Antibody recognition of a clostridial S4 domain

A surface that mixes clustered charges with exposed backbone poses a chemical problem: a binder must make up for the water it strips from both. The RNA-binding S4 domain-containing protein from Clostridia presents such a site, with a loop rich in lysine and arginine beside acidic groups and a few aliphatic side chains.

Target: MKEVKINTDYITLDQFLKYVGIAETGGKGKQMILDGLVKVNGNIELKRGKKLRSGDIVVVNGHEFIIL

Starting antibody Fv: VH: EVQLVQSGAEVKKPGASVKVSCKASGYTFYTFNMHWVRQAPGQGLEWIGGIKLNYLFPVYRRKFQGRVTMTADTSTSTVYMELSSLRSEDTAVYYCARRKGFEGLGVWGQGTLVTVSS VL: DVQVTQSPSSLSASVGDRVTITCRSSQSTKDPDVTDDLSWYLHKPGKAPQLLIYEADKRASGVPDRFSGSGSGTDFTLTISSLQPEDFATYYCMQDDNGRLTFGQGTKVEIK

Here is the predicted structure of the unmutated complex.
């Protein structure tokens, strides 16, 4: 599990995918989310604007991230 | 089991300071944010501030800015809230509460009664 | 600062009643793709508060399905579909504005 530090209160899921390099653009990140490729805290998340905060876990492309 | 255990009740005089501790167990301490909330007699819940533990970065309610300090000791998994220049209006039960991601304040300490009287 | 106002301040009800509590926040997200940061808590004397609802309409783990949340933007509602004896308590909504939290003033639900 990779620890990802943010210096803000939250990051949206689409911004997160770009931030960690899973998606090259926000549009590709959004499409991955709409396609059901992303899990947050064990559940498929379809909302690109899901707010992620310290302790949330994202799983995508076989990678597992925890927000700090 | 996730637990937050707070220090015991305190009696203080106006103008003094109080430091309440909140010891966390059952999880990785720096992973989640910690908040402090109080309830004065006959009043509702009032947020005091929070601290992002991976940075040790506090955010305070504007009303308390200048009187409150939130710190943490990662070696003991303990968060502290210090409130200075106490007034009788600061008499309240003080709670620490852990924020788990987007799920809000899901785990709470047992509360610490602070009484400020002359 | 965000302002959060609950209505009513108190109510009396009997076991089995449907109870509705409202919360109005001065903070609103205008983007429908961004989640609402409104949560609901139950508080009984001598006990710590208990999370009921997060993100406006999501039940926290272990919360009975008689509790439901709804609303978006500035107006939110907590509904208890059939009041039980353990539900007599004070209820608070809470708005999160970028890590700054604001509770409503509370709604005391009392036995009639």
């Amino acid at each position: 599990m990779k620890e990802v530090k943010i210096n803000t209160d939250y990051i949206t899921l689409d911004q997160f995918l770009k931030y960690v390099g899973i998606a090259e653009t926000g549009g590709k990140g959004k499409q991955m989310i709409l396609d059901g490729l992303v899990k947050v805290n064990g559940n498929i998340e379809l909302k690109r604007g899901k707010k992620l905060r310290s302790g949330d876990i994202v799983v995508v492309n076989g990678h597992e991230f925890i927000i700090l | 089991e996730v637990q937050l255990v707070q220090s015991g009740a305190e009696v203080k005089k106006p103008g003094a300071s109080v430091k309440v501790s909140c010891k966390a167990s059952g999880y990785t301490f720096y992973t989640f944010n910690m908040h402090w909330v109080r309830q004065a007699p006959g009043q509702g819940l009032e947020w005091i501030g929070g601290i992002k533990l991976n940075y040790l970065f506090p955010v305070y309610r504007r009303k308390f800015q200048g009187r409150v300090t939130m710190t943490a000791d990662t070696s003991t998994s303990t968060v502290y809230m210090e409130l200075s220049s106490l007034r009788s209006e600061d008499t309240a039960v003080y709670y620490c509460a852990r924020r788990k991601g987007f799920e809000g304040l899901g785990v709470w300490g047992q509360g610490t009664l602070v009484t400020v009287s002359s | 600062d965000v302002q959060v106002t609950q209505s009513p301040s108190s109510l009396s009800a009997s076991v089995g009643d449907r109870v509705t509590i409202t919360c109005r926040s001065s903070q609103s997200t205008k983007d429908p793709d961004v989640t609402d940061d409104l949560s609901w808590y139950l508080h009984k004397p001598g006990k710590a508060p208990q999370l009921l609802i997060y993100e406006a309409d999501k039940r926290a783990s272990g919360v009975p399905d008689r509790f439901s949340g709804s609303g978006s933007g500035t107006d939110f509602t907590l509904t208890i579909s059939s009041l039980q004896p353990e539900d007599f308590a004070t209820y608070y909504c809470m708005q999160d504005d970028n890590g700054r939290l604001t509770f409503g003033q509370g709604t005391k639900v009392e036995i009639k």

Every structure here is computed, and every effect is judged from a predicted interface rather than measured. Binder residues are marked HC (heavy chain) or LC (light chain) and numbered sequentially along each chain. Each mutant is compared with the working design, the best so far, which changes only when a mutation is carried forward.

LC D33Y, in CDR-L1, is predicted to diminish affinity. The aspartate forms a salt bridge with target R48, and its backbone hydrogen-bonds to that of target G49. Tyrosine cannot supply the charge, a likely cost, although the mutant is not placed reliably enough to show its contacts.

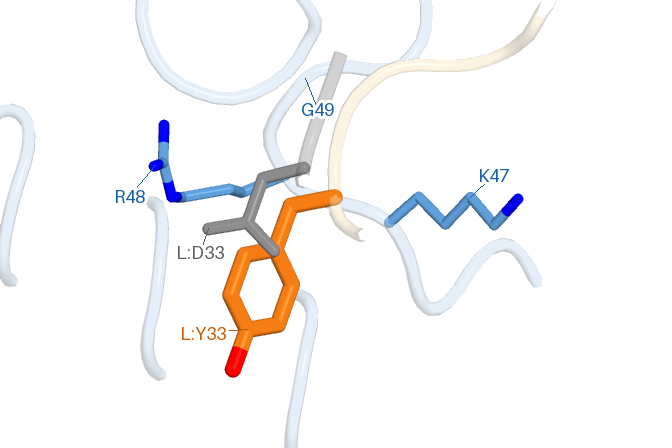
LC D33Y near target K47, R48 and G49, with the old side chain gray, the new one orange and target residues blue. The close-ups each come from a single predicted structure, whose polar contacts are dashed; the discussion ignores those that don't recur across predictions.

With HC G101H installed in CDR-H3, the antibody is expected to prove a far inferior binder. Glycine makes a backbone-to-backbone hydrogen bond with target S54. The mutant has no dependable binding geometry, perhaps because so close an approach leaves no room for a ring.

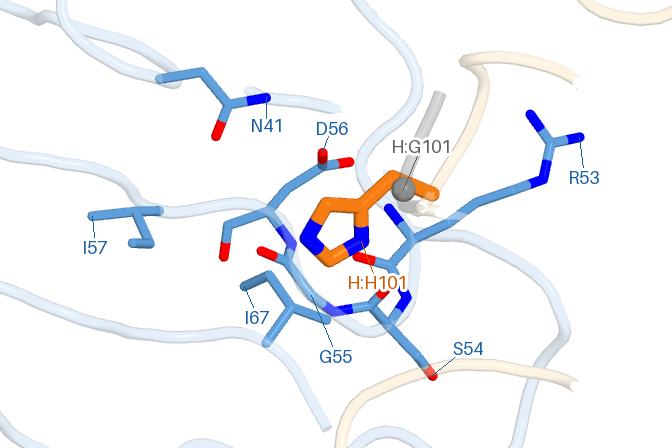
HC G101H laid onto the earlier design's pose, near target R53, S54, G55 and D56.

Modelling HC K52M, in CDR-H2, suggests much poorer binding. Lysine rests against target I6 and hydrogen-bonds to target S54 and the backbone of target L68. Methionine offers similar reach but no donor, which may be why the complex becomes uncertain.

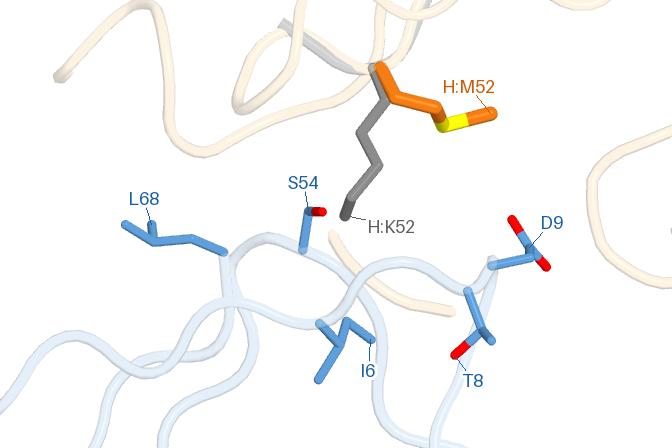
HC K52M laid onto the earlier design's pose, near target I6, S54 and L68.

For HC F102K, in CDR-H3, the predicted verdict is greatly worsened binding. Phenylalanine lies against target V40, N41, K50 and D56, and its backbone bonds to the last of these. No trustworthy arrangement emerges for lysine, whose charge is plausibly unwelcome beside the basic loop.

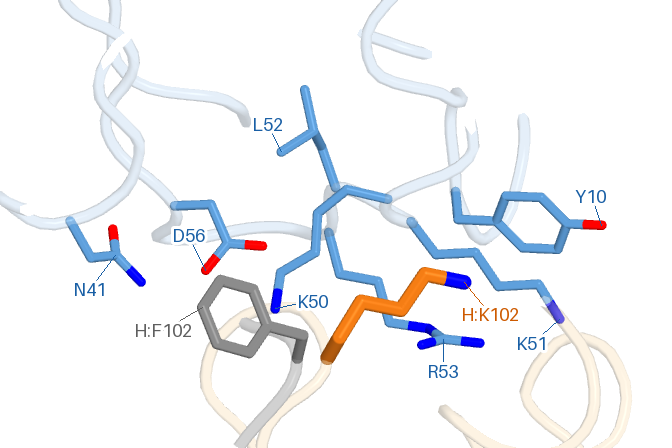
HC F102K laid onto the earlier design's pose, near target N41, K50, K51 and D56.

HC K52N seems, in the prediction, to diminish affinity sharply. Asparagine can donate hydrogen bonds, but it is neutral and probably too short to span target S54 and L68 as lysine does. Its own contacts cannot be assigned with confidence.

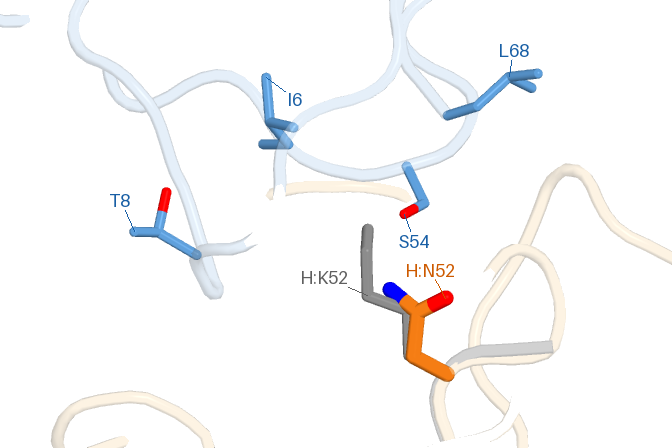
HC K52N laid onto the earlier design's pose, near target I6, S54 and L68.

With HC F102S installed, the antibody is expected to prove a far superior binder. Serine keeps the backbone bond to target D56 and trades the ring's packing for hydrogen bonds to target K50 and D56, suggesting that these charged neighbours prefer a small polar partner. Elsewhere, LC T35 gains a backbone bond with target G49, while a few contacts lapse, including the bond from HC N33 to target S54. The mutation is carried forward.

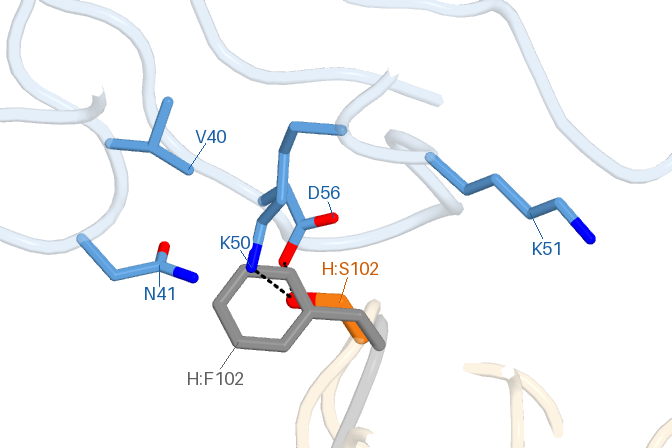
HC F102S near target V40, N41, K50 and D56.

Modelling HC N33S, in CDR-H1, suggests much poorer binding. Asparagine only grazes target S54 in the working design, and serine makes no lasting contact. The cost may be indirect: HC K52 loses its bond to target S54, though it gains one to the backbone of target I6.

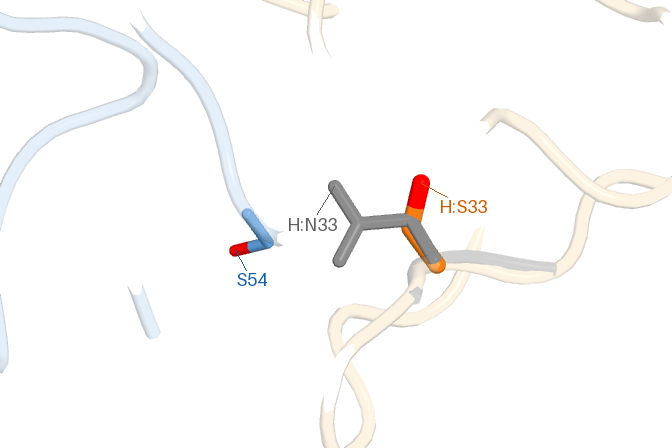
HC N33S near target S54.

For HC Y55F, in CDR-H2, the predicted verdict is roughly steady binding. Tyrosine brushes target K5, I6 and N7, and phenylalanine settles more firmly against the latter two. The closer packing brings no evident benefit, and tyrosine stays.

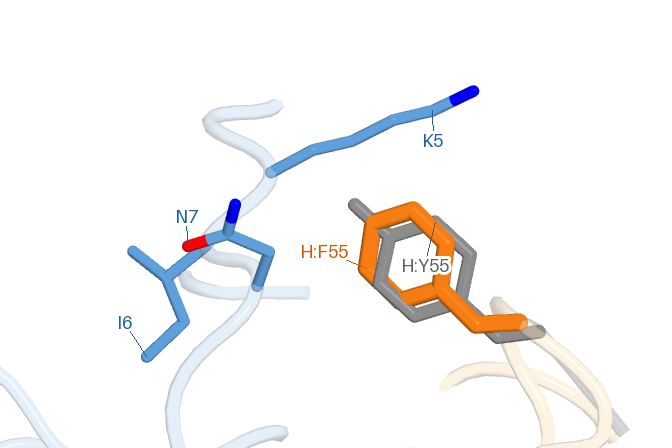
HC Y55F near target K5, I6 and N7.

HC F32L, in CDR-H1, is predicted to diminish affinity greatly. The flat ring covers target G55, where the absence of a side chain exposes the backbone. Branched leucine makes no persistent contact and presumably fits less well, even though HC T31 now leans on that glycine.

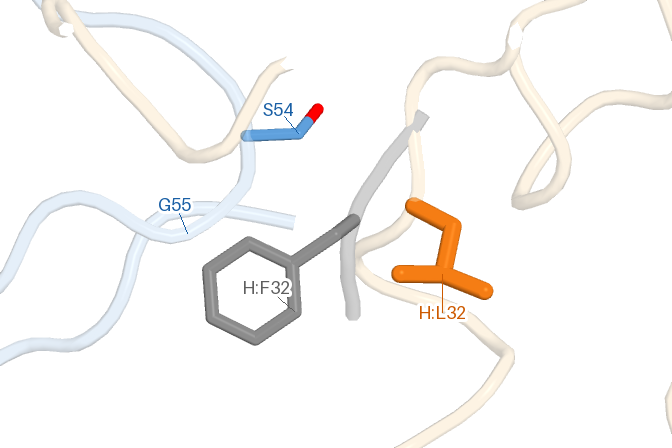
HC F32L near target S54 and G55.

With LC D37Y installed in CDR-L1, a far inferior binder is expected. Aspartate forms salt bridges with both target K51 and R53. A bulky neutral ring can replace neither, which probably explains why the mutant finds no convincing placement.

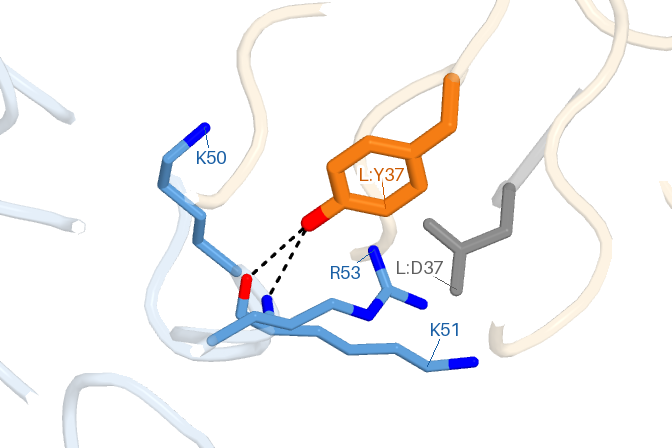
LC D37Y near target K50, K51 and R53.

Modelling HC S102M suggests much poorer binding. Methionine retains the backbone bond to target D56 and lies along target K51 and R53, but gives up the hydroxyl's bonds to target K50 and D56. As with phenylalanine, nonpolar contact appears a poor substitute.

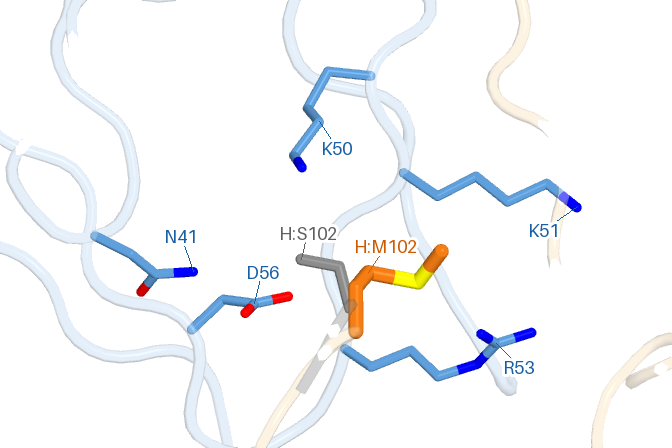
HC S102M near target K50, K51, R53 and D56.

For HC S102A, the predicted verdict is worsened binding. Removing the hydroxyl leaves only the backbone bond to target D56. The penalty is milder than with methionine, implying that both small size and hydrogen bonding contribute to serine's advantage.

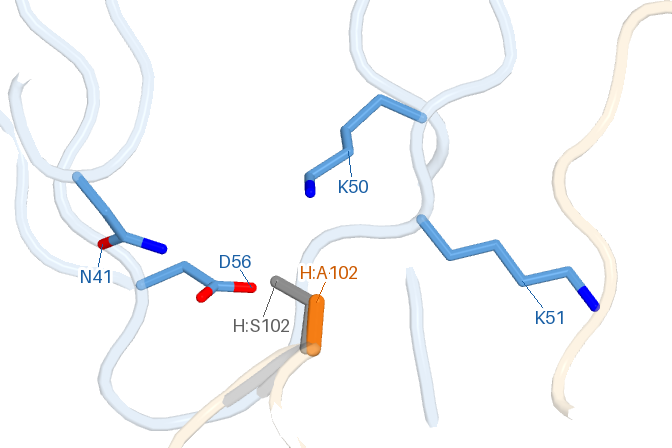
HC S102A near target N41, K50, K51 and D56.

HC R99D, in CDR-H3, seems by computation to diminish affinity severely. Arginine lies against target R53 despite their like charges, so an acid looks attractive, yet the mutant yields no reliable complex. Arginines can stack, and this one may also support its own loop, but the contacts do not settle the cause.

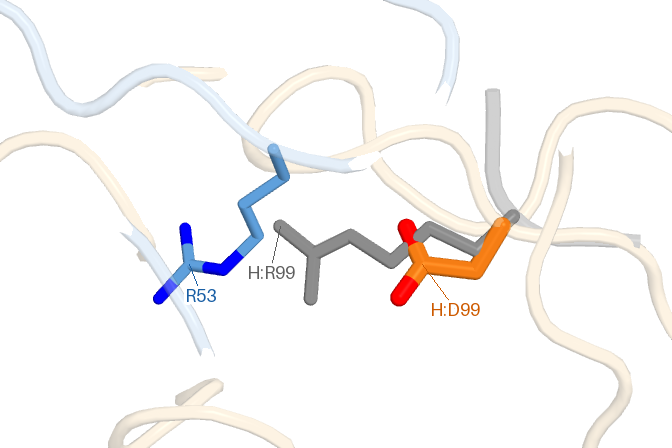
HC R99D laid onto the earlier design's pose, near target R53.

With HC F57R installed in CDR-H2, a superior binder is expected. Phenylalanine has no regular partner on the target, whereas arginine reaches the backbone of target N7 with a hydrogen bond. This may steady the surrounding contacts, since HC Y55 now rests on target I6 and N7 and HC N33 regains its bond to target S54. The mutation joins the working design.

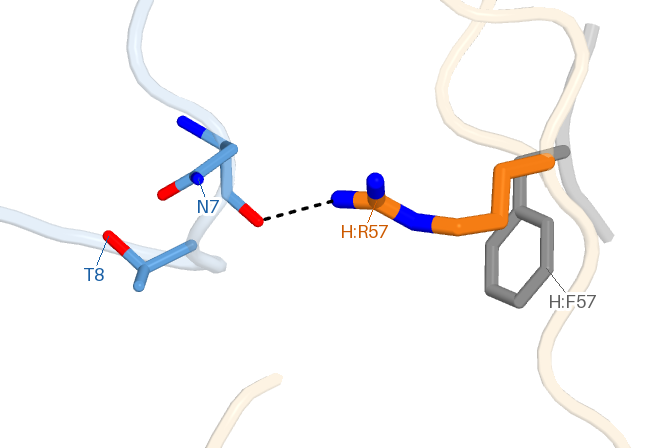
HC F57R near target N7 and T8.

Modelling HC Y55F in this new background suggests essentially unchanged binding. Either ring sits against target I6 and N7, so the hydroxyl again appears dispensable. The working design keeps tyrosine.

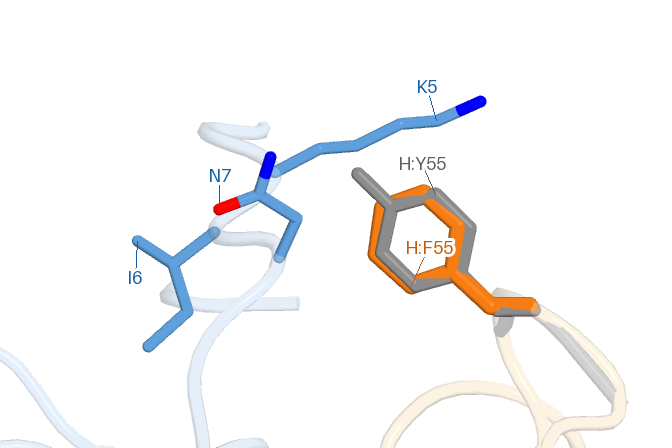
HC Y55F near target K5, I6 and N7.

For HC K100N, in CDR-H3, the predicted verdict is improved binding. Lysine only skims target S54 and D56, and asparagine only the latter, so direct contact explains little. Elsewhere, HC E103 gains a hydrogen bond to target N41, and HC K52 one to the backbone of target I6. Shedding a positive charge near a basic surface may help the loops settle. The mutation is carried forward.

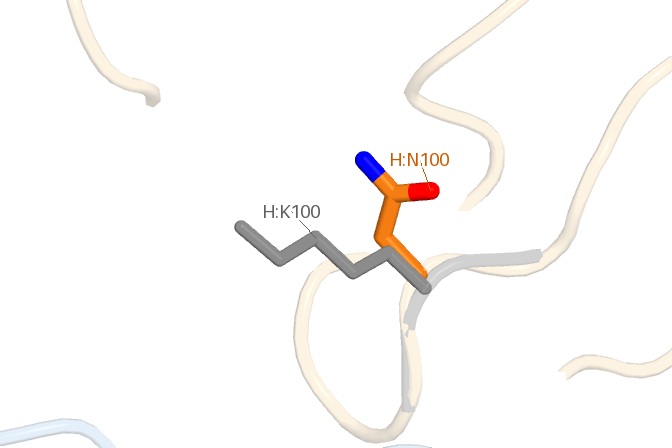
HC K100N, with no target residue close enough to be drawn.

The best design of the series combines HC F102S, HC F57R and HC K100N. Its interface is modelled with confidence, and it is predicted to bind far better than the start.

Final design: VH: EVQLVQSGAEVKKPGASVKVSCKASGYTFYTFNMHWVRQAPGQGLEWIGGIKLNYLRPVYRRKFQGRVTMTADTSTSTVYMELSSLRSEDTAVYYCARRNGSEGLGVWGQGTLVTVSS VL: DVQVTQSPSSLSASVGDRVTITCRSSQSTKDPDVTDDLSWYLHKPGKAPQLLIYEADKRASGVPDRFSGSGSGTDFTLTISSLQPEDFATYYCMQDDNGRLTFGQGTKVEIK

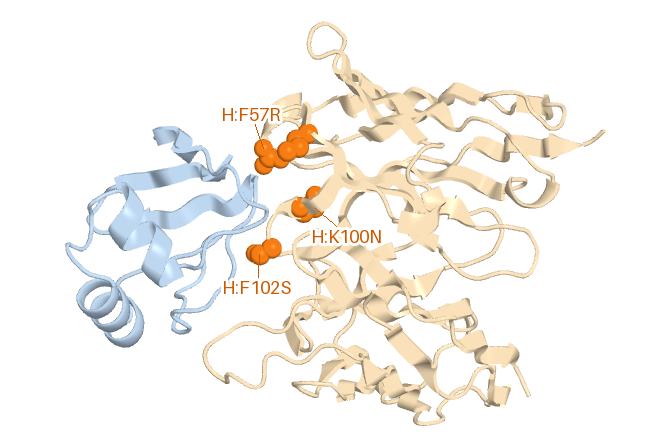
The whole final complex, with the target pale blue, the binder pale orange and side chains that differ from the start as orange spheres.

Against this target, the predictions favor acidic light-chain residues facing the basic loop: LC D33 at target R48 and LC D37 at target K51 and R53. LC E55 and LC D96 add salt bridges that are untested here. Around target S54 to D56, the preference is for glycine at HC 101, a small hydroxyl-bearing side chain at HC 102, an aromatic ring at HC 32 and asparagine at HC 33. Long hydrogen-bond donors at HC 52 and HC 57 reach the target's backbone, while HC 55 accepts tyrosine or phenylalanine.

The predictions disfavor bulk at HC 101 or HC 102, tyrosine in place of the tested light-chain acids, and a shorter or nonpolar residue at HC 52. They also argue for judging charge position by position: neutral asparagine is preferred to lysine at HC 100, yet arginine is far preferred to aspartate at HC 99, even beside an arginine of the target.